Engineer: Our target is an ECF-subfamily RNA polymerase sigma-70 factor from Paracoccaceae: MFSERHHDWLRGFRRPLFGYACALTTDTASAEDLYHDALVRAMAARSVPVEQISFRVWMFRILRNLWIDGLRARQRQDALLDEETGVDCDARGLTGGEERVVNQLAVRQAFMLLSKPHRDVLALVDIAGFSYDEAATLLNVPRGTVMSRVSRARSALACRLAEGPVVALPLRRGRAQ

The starting design is a 63-residue minibinder: MSWRERLKKLSPEQQRAVLRYRRELLREAASIGSSADPRKRLRLMWLDFFVDRVVRRRFFPRR

Folding the sequences together gives this model.
Amino acid sequence: MFSERHHDWLRGFRRPLFGYACALTTDTASAEDLYHDALVRAMAARSVPVEQISFRVWMFRILRNLWIDGLRARQRQDALLDEETGVDCDARGLTGGEERVVNQLAVRQAFMLLSKPHRDVLALVDIAGFSYDEAATLLNVPRGTVMSRVSRARSALACRLAEGPVVALPLRRGRAQ
Amino acid sequence: MSWRERLKKLSPEQQRAVLRYRRELLREAASIGSSADPRKRLRLMWLDFFVDRVVRRRFFPRR
């Protein structure tokens, strides 16, 4: 069961854990559900790792496994989430800080255009802050495979960022043809 | 089955811990924005976190 030490460790990485859920999903509601599902499953576990690094890897692995299970469930159901239509860059609800918010949303949009394996590895290393060794353990691949995947994923993101800001957002709504 | 239904199967102590983590997440989101909508606040928190971690530090270093 969780000790006080486990709760202290979890409080230390809860933001990266939620960030990982956000990187794997298409909307905040799904990320929220994935995050809380992972917490509930972790609380139900009979056996909890006793070392800090093992506990963090274990917690992220629970979340990732729930995400994989969710992908399989969605493939069997022909359901589209209405909340997934929203990219917040849709001028609706923008006030004052439009240029800054648009750039941030364009970056997130570029990230969401990456392949699932690229999003996964960037989210572990660049968002969650895992070392290559830790990510390799979590993904069950060699360290060198993590390094090469991160390199390719970073290049893919940089490429999409160079392309996307000029083309991706129709800021002149209603006049585009 | 929703995580809320799974939550009910935990002990009362475990349920309180999960709900405390949820409350802490929402509190962090509130410190970022002034929106009354909890989901919009979480989205703004994630965008700010993402920009800081991935964009500003990895692709556009500050100095």

Where does it sit?

Analyst: On a mostly helical site mixing nonpolar and charged side chains. All structures and binding changes here are computed predictions, not observations. Swapped residues belong to the binder, and their contact partners to the target.

Engineer: Take phenylalanine in place of Leu10, tryptophan in place of Glu28 and arginine in place of Leu42. Leu10 touches Val40, Met43 and Ala44; Glu28 pairs with Arg14; Leu42 meets Phe18, Thr28 and Glu32. I claim better predicted binding. Agree?

Analyst: Disagree; it is predicted to be far worse. No reliable bound arrangement emerges, so contacts cannot explain why. The starting design remains the incumbent, our best so far.

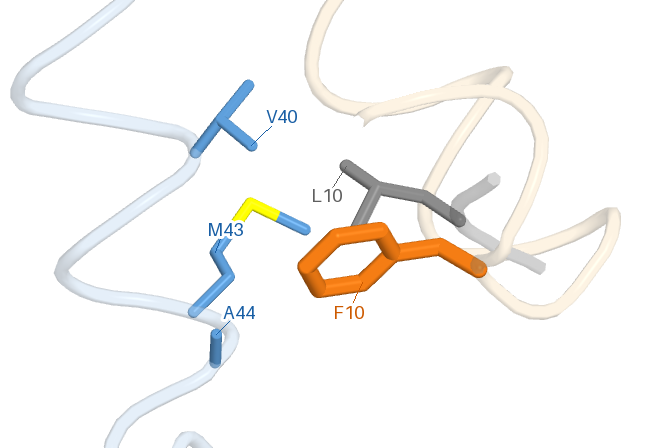
Phenylalanine (orange, new) in place of Leu10 (gray, old), near target Val40, Met43 and Ala44 (blue). Only one of the repeated predictions is pictured each time, with dashes for its possible hydrogen bonds; a bond that most other predictions lack is treated as absent in the text.

Engineer: Val51, in the third helix, touches Gln104. Does tyrosine in place of Val51 make the binder less effective?

Analyst: No, more effective in the prediction, making this mutant the incumbent. Tyrosine also reaches Asn103 and Val107, so its larger ring probably covers more surface.

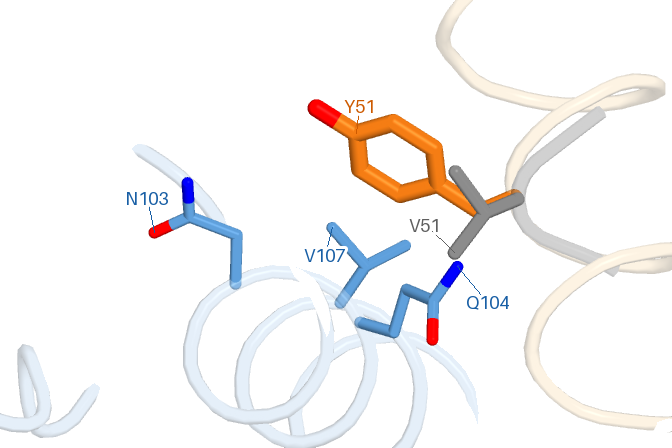
Tyrosine in place of Val51, near target Asn103, Gln104 and Val107.

Engineer: Consider leucine in place of Tyr21, aspartate in place of Glu28 and aspartate in place of Leu47. Tyr21 hydrogen-bonds to His7 and touches Leu10, Leu39 and Met43; Glu28 pairs with Arg14 and Arg15; Leu47 meets Gln104, Leu105 and Arg108. Is binding enhanced?

Analyst: Yes, predicted binding improves, and all three carry forward. Leu21 nestles among His7, Leu10, Arg11 and Leu39, Asp28 still pairs with Arg14, and Asp47 gains a salt bridge to Arg108. Charge matching may help, though no swap is isolated.

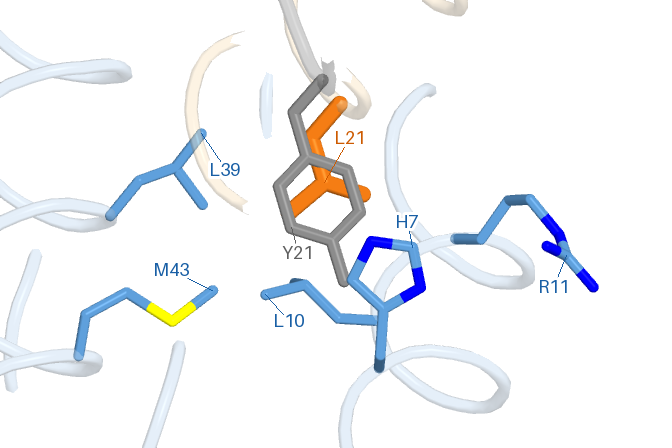
Leucine in place of Tyr21, near target His7, Leu10, Arg11 and Leu39.

Engineer: Try glutamate in place of Arg20, glutamine in place of Asp47 and glutamate in place of Asp48. Arg20 pairs with Glu4 near Arg11, Asp47 pairs with Arg108, and Asp48 grazes Gln104. Does the binder hold differently?

Analyst: Not really, as modelled; the incumbent stays. Glu20 only brushes His7, Gln47 rests against Arg108, and Glu48 hydrogen-bonds to Gln104, perhaps offsetting the lost salt bridges.

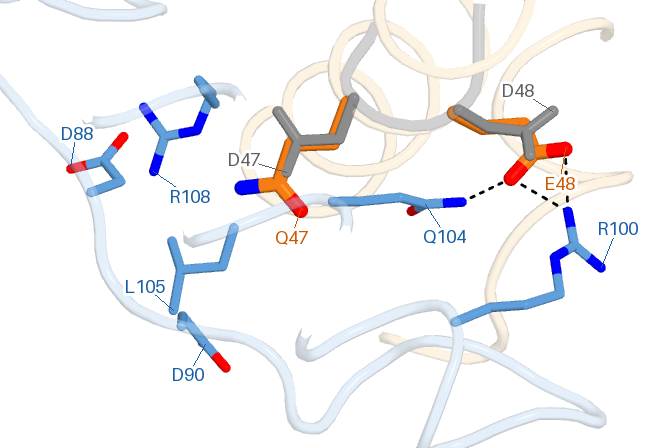
Glutamine in place of Asp47 and glutamate in place of Asp48, near target Gln104 and Arg108.

Engineer: Now serine in place of Ala17, tryptophan in place of Tyr51 and tyrosine in place of Arg58. Ala17 touches Met43; Tyr51 covers Asn103, Gln104 and Val107; Arg58 pairs with Asp126 beside Arg154. What affinity change is expected?

Analyst: None to speak of, so nothing carries forward. Ser17 keeps Met43, Trp51 loses Val107, and Tyr58 hydrogen-bonds to Asp126. Removing arginine plausibly sheds both attraction and repulsion.

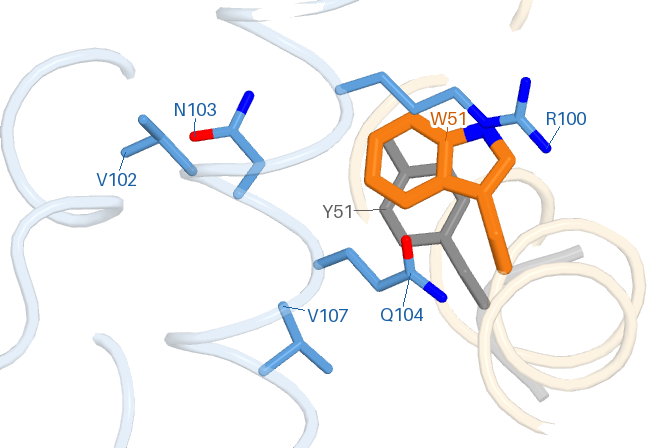
Tryptophan in place of Tyr51, near target Asn103, Gln104 and Val107.

Engineer: Arg43 sits near the similarly charged Arg108. My claim is that aspartate in place of Arg43 improves predicted binding. Agree?

Analyst: Disagree; it computes as about equal and is not kept. Aspartate hydrogen-bonds to Thr28, but apparently the old repulsion costs little.

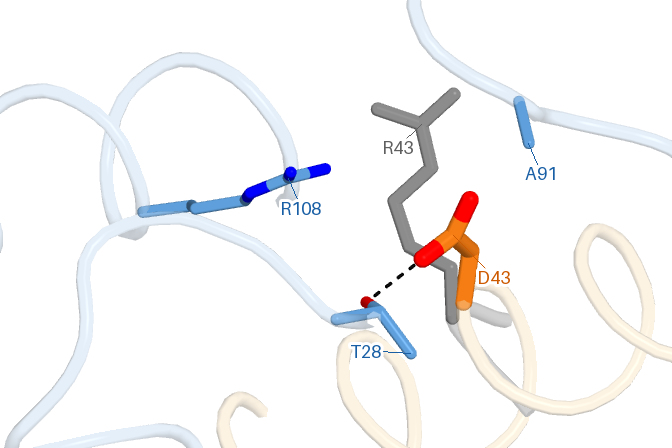
Aspartate in place of Arg43, near target Thr28 and Arg108.

Engineer: Take lysine in place of Arg20, leucine in place of Asp28 and arginine in place of Phe50. Arg20 pairs with Glu4, Asp28 with Arg14, and Phe50 lies against Val107, Phe111 and Ile127. Is this mutant less effective?

Analyst: Yes, far less by prediction, and it is dropped. The binder shifts, both salt bridges vanish, and Arg50 finds no stable partner. Charge probably suits that nonpolar patch poorly, though the other swaps may contribute.

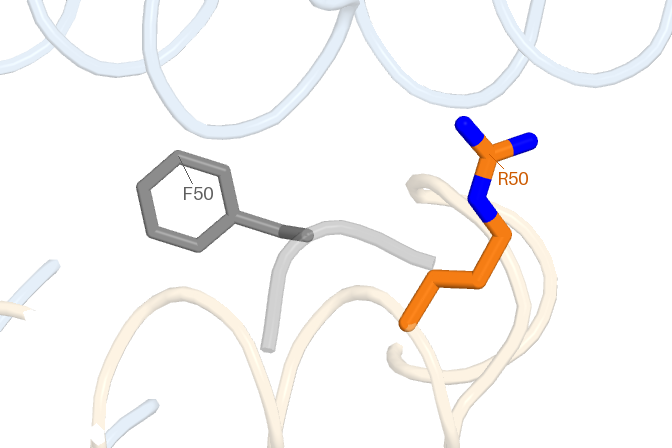
Arginine in place of Phe50, with the old binder overlaid on the new pose.

Engineer: Consider glutamate in place of Leu21, aspartate in place of Glu24 and glutamine in place of Phe49. Leu21 touches His7, Leu10, Arg11 and Leu39; Glu24 pairs with Arg11; Phe49 meets Arg15, Pro16 and Ile127. Does the hold change?

Analyst: Not appreciably in the model; the incumbent stands. Both acids pair with Arg14, and Gln49 hydrogen-bonds to Arg15's backbone. Polar contacts may compensate for lost packing.

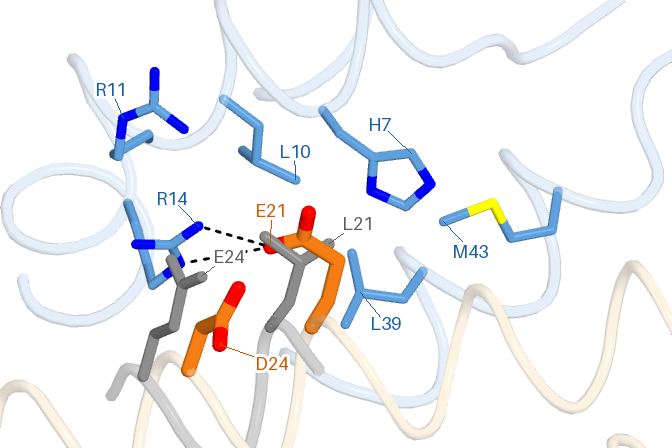
Glutamate in place of Leu21 and aspartate in place of Glu24, near target His7, Arg11 and Arg14.

Engineer: Try glutamate in place of Leu25, lysine in place of Arg43 and asparagine in place of Asp48. Leu25 touches Phe18 and Tyr35, Arg43 neighbours Arg108, and Asp48 grazes Gln104. Does the binder grip differently?

Analyst: Yes, its predicted hold is far weaker, so the incumbent stays. Glu25 hydrogen-bonds to Tyr35 but loses Phe18, Lys43 brushes Thr28, and Asn48 hydrogen-bonds to Gln104. Those bonds probably cannot repay putting charge against an aromatic patch.

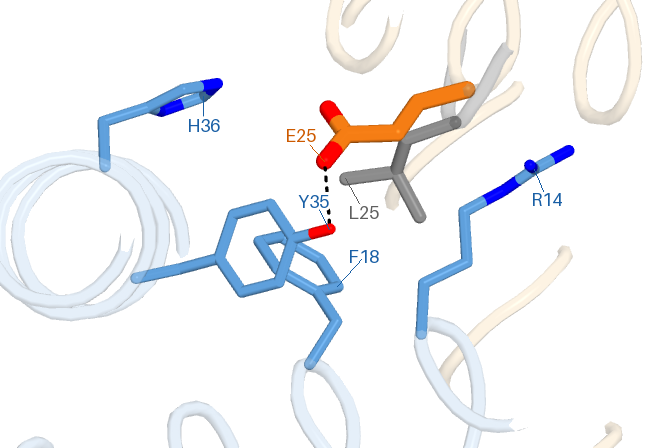
Glutamate in place of Leu25, near target Phe18 and Tyr35.

Engineer: Now aspartate in place of Glu24, isoleucine in place of Phe49 and tyrosine in place of Arg58. Glu24 pairs with Arg11; Phe49 meets Arg15, Pro16 and Ile127; Arg58 pairs with Asp126. What is the expected affinity change?

Analyst: An increase, giving a new incumbent. Asp24 keeps Arg11, Ile49 touches Arg15 and Gly19, and Tyr58 hydrogen-bonds to Asp126 and Arg154. Binder Asp48 also pairs with Arg15. The gain may be collective, since Asp24 and Tyr58 each appear in neutral mutants.

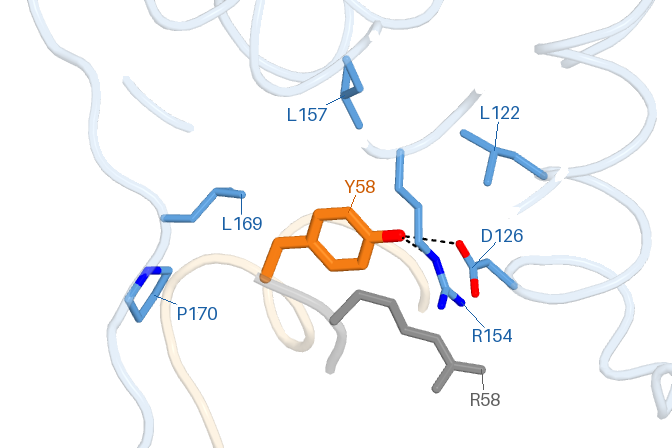
Tyrosine in place of Arg58, near target Asp126, Arg154 and Leu157.

Engineer: Take serine in place of Gly33, glutamate in place of Lys40 and leucine in place of Met45. Only Met45 has a steady partner, Phe18. I claim better predicted binding. Agree?

Analyst: Agree, it is predicted to bind better, and all three carry forward. Leu45 keeps Phe18, while the others remain without steady partners. The contacts do not explain the gain.

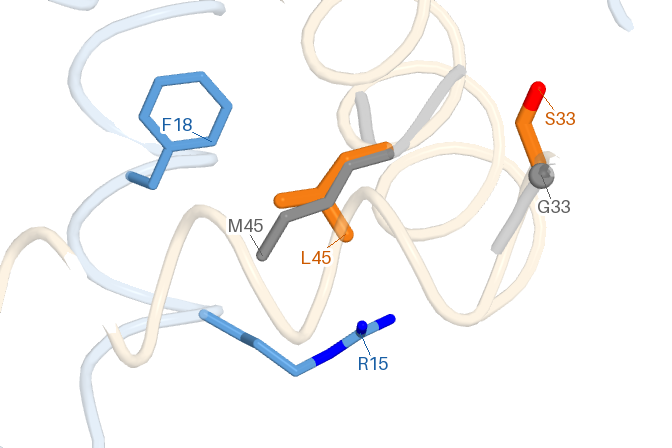
Leucine in place of Met45 and serine in place of Gly33, with target Arg15 and Phe18.

Engineer: Does glutamine in place of Leu45, which touches Phe18, make the binder less effective?

Analyst: Yes, less effective as modelled, so leucine stays. Glutamine leaves Phe18 and hydrogen-bonds to Arg15, suggesting that nonpolar packing matters more here.

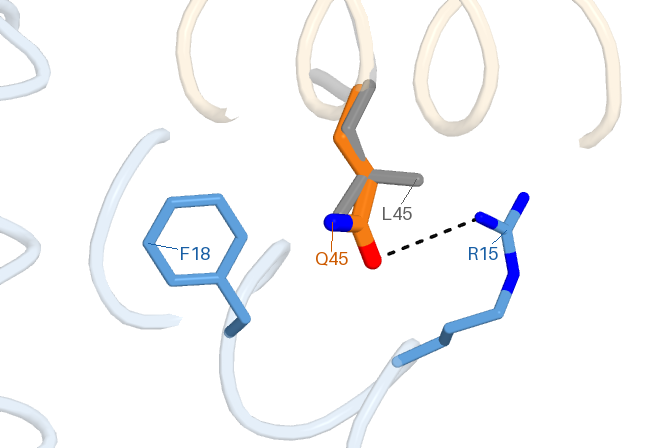
Glutamine in place of Leu45, near target Arg15 and Phe18.

Engineer: Arg57 forms a salt bridge with Asp126. Does histidine in place of Arg57 enhance binding?

Analyst: No, predicted binding is essentially unaltered, and arginine stays. Histidine only grazes Asp126, so that bridge seems dispensable.

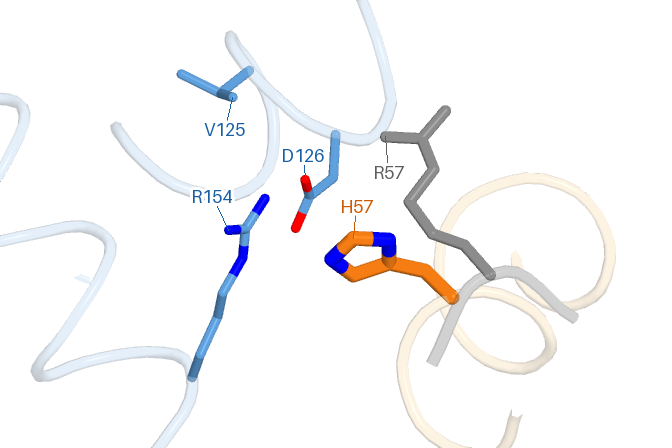
Histidine in place of Arg57, near target Val125, Asp126 and Arg154.

Engineer: With glutamine in place of Arg56, which lacks a stable partner, does the binder hold differently?

Analyst: Not really, by prediction; the incumbent stands. Glutamine finds no lasting contact either, which probably explains the tie.

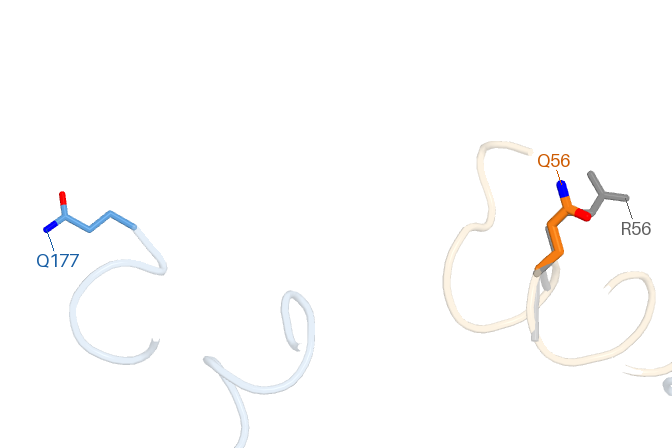
Glutamine in place of Arg56, with target Gln177.

Engineer: Consider methionine in place of Gln14, leucine in place of Arg22 and serine in place of Arg57. Gln14 hydrogen-bonds to Met43's backbone, Arg22 bonds with Glu32 and His36, and Arg57 pairs with Asp126. What affinity change is expected?

Analyst: A decrease, so none is kept. Met14 and Leu22 merely touch Met43 and His36, respectively, and Ser57 loses contact. Since position 57 tolerates histidine, the polar bonds lost at 14 and 22 are likelier causes.

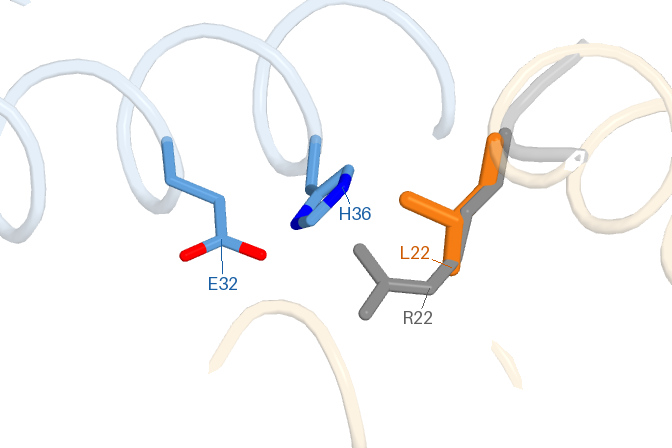
Leucine in place of Arg22, near target Glu32 and His36.

Engineer: Try phenylalanine in place of Leu42, arginine in place of Tyr51 and methionine in place of Arg56. Leu42 touches Phe18 and Glu32, Tyr51 touches Gln104, and Arg56 has no steady partner. I claim better predicted binding. Agree?

Analyst: Disagree; it computes as worse and is dropped. All three positions have unchanged contacts, leaving the loss unexplained.

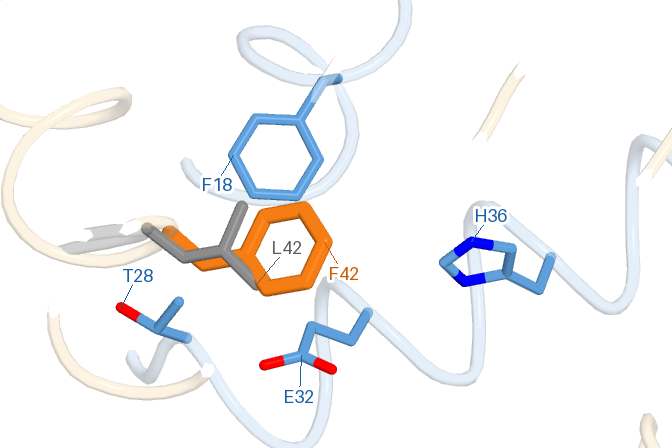
Phenylalanine in place of Leu42, near target Phe18 and Glu32.

Engineer: Now tyrosine in place of Trp3, alanine in place of Leu21 and phenylalanine in place of Arg57. Trp3 hydrogen-bonds to Asp33 and touches His36 and Asp37; Leu21 meets His7, Leu10, Arg11 and Leu39; Arg57 pairs with Asp126. Is this mutant less effective?

Analyst: Yes, in the prediction, so the incumbent stays. Tyr3 touches His36 and Val40 but loses Asp33, Ala21 reaches only Leu39, and Phe57 moves to Arg154. The smaller side chains at 3 and 21 probably sacrifice useful contacts.

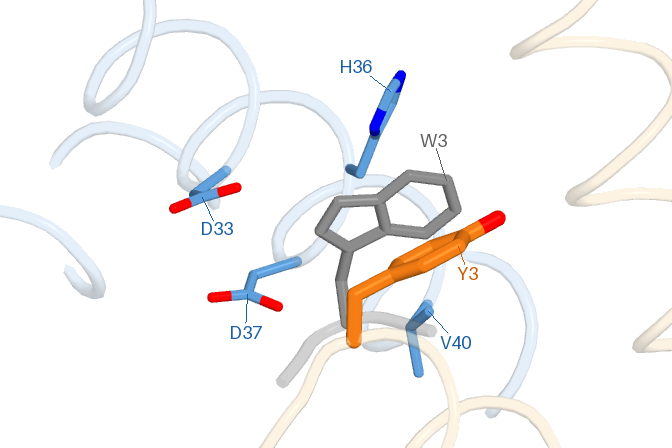
Tyrosine in place of Trp3, near target Asp33, His36, Asp37 and Val40.

Engineer: Take glutamate in place of Arg20, glutamine in place of Asp47 and arginine in place of Tyr58. Arg20 grazes His7, Asp47 pairs with Arg108, and Tyr58 hydrogen-bonds to Asp126 and Arg154. Is binding enhanced?

Analyst: No, predicted binding is about unchanged, and none is kept. Glu20 pairs with Arg11, Gln47 touches Arg108, and Arg58 brings positive charge beside Arg154. The new salt bridge may balance the losses.

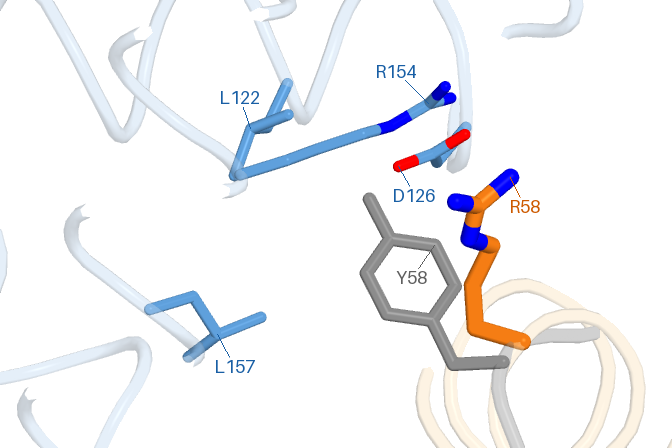
Arginine in place of Tyr58, near target Asp126, Arg154 and Leu157.

Engineer: Which design is best overall?

Analyst: The incumbent carrying Leu21, Asp24, Asp28, Ser33, Glu40, Leu45, Asp47, Ile49, Tyr51 and Tyr58. Its interface is confidently modelled, and its predicted binding is far better than the starting design's: MSWRERLKKLSPEQQRAVLRLRRDLLRDAASISSSADPRERLRLLWDDIFYDRVVRRYFFPRR

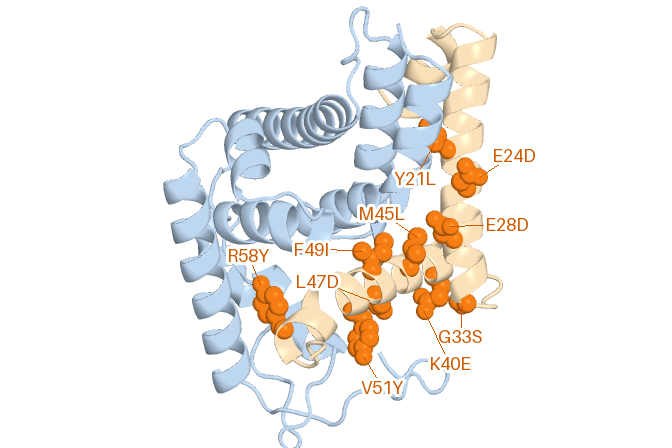
The final complex, with the target pale blue, the binder pale orange and changed side chains as orange spheres.

Engineer: What does this target want from a binder?

Analyst: The predictions favor nonpolar side chains at binder positions 25, 42 and 45 around target Phe18, phenylalanine at 50 against target Val107 and Phe111, and an aromatic ring at 51. Single swaps support the choices at 45 and 51; the rest is inferred from combined swaps.

They also favor keeping the polar bonds of binder Trp3, Gln14 and Arg22, and something larger than alanine at 21. Binder acids at 24, 28, 47 and 48 complement target arginines, although 47 tolerates glutamine, and 43, 56 and 57 accept the single swaps tried. Above all, the predictions favor keeping charge away from binder positions 25, 42 and 50, and not trading the packing at 45 for a hydrogen bond.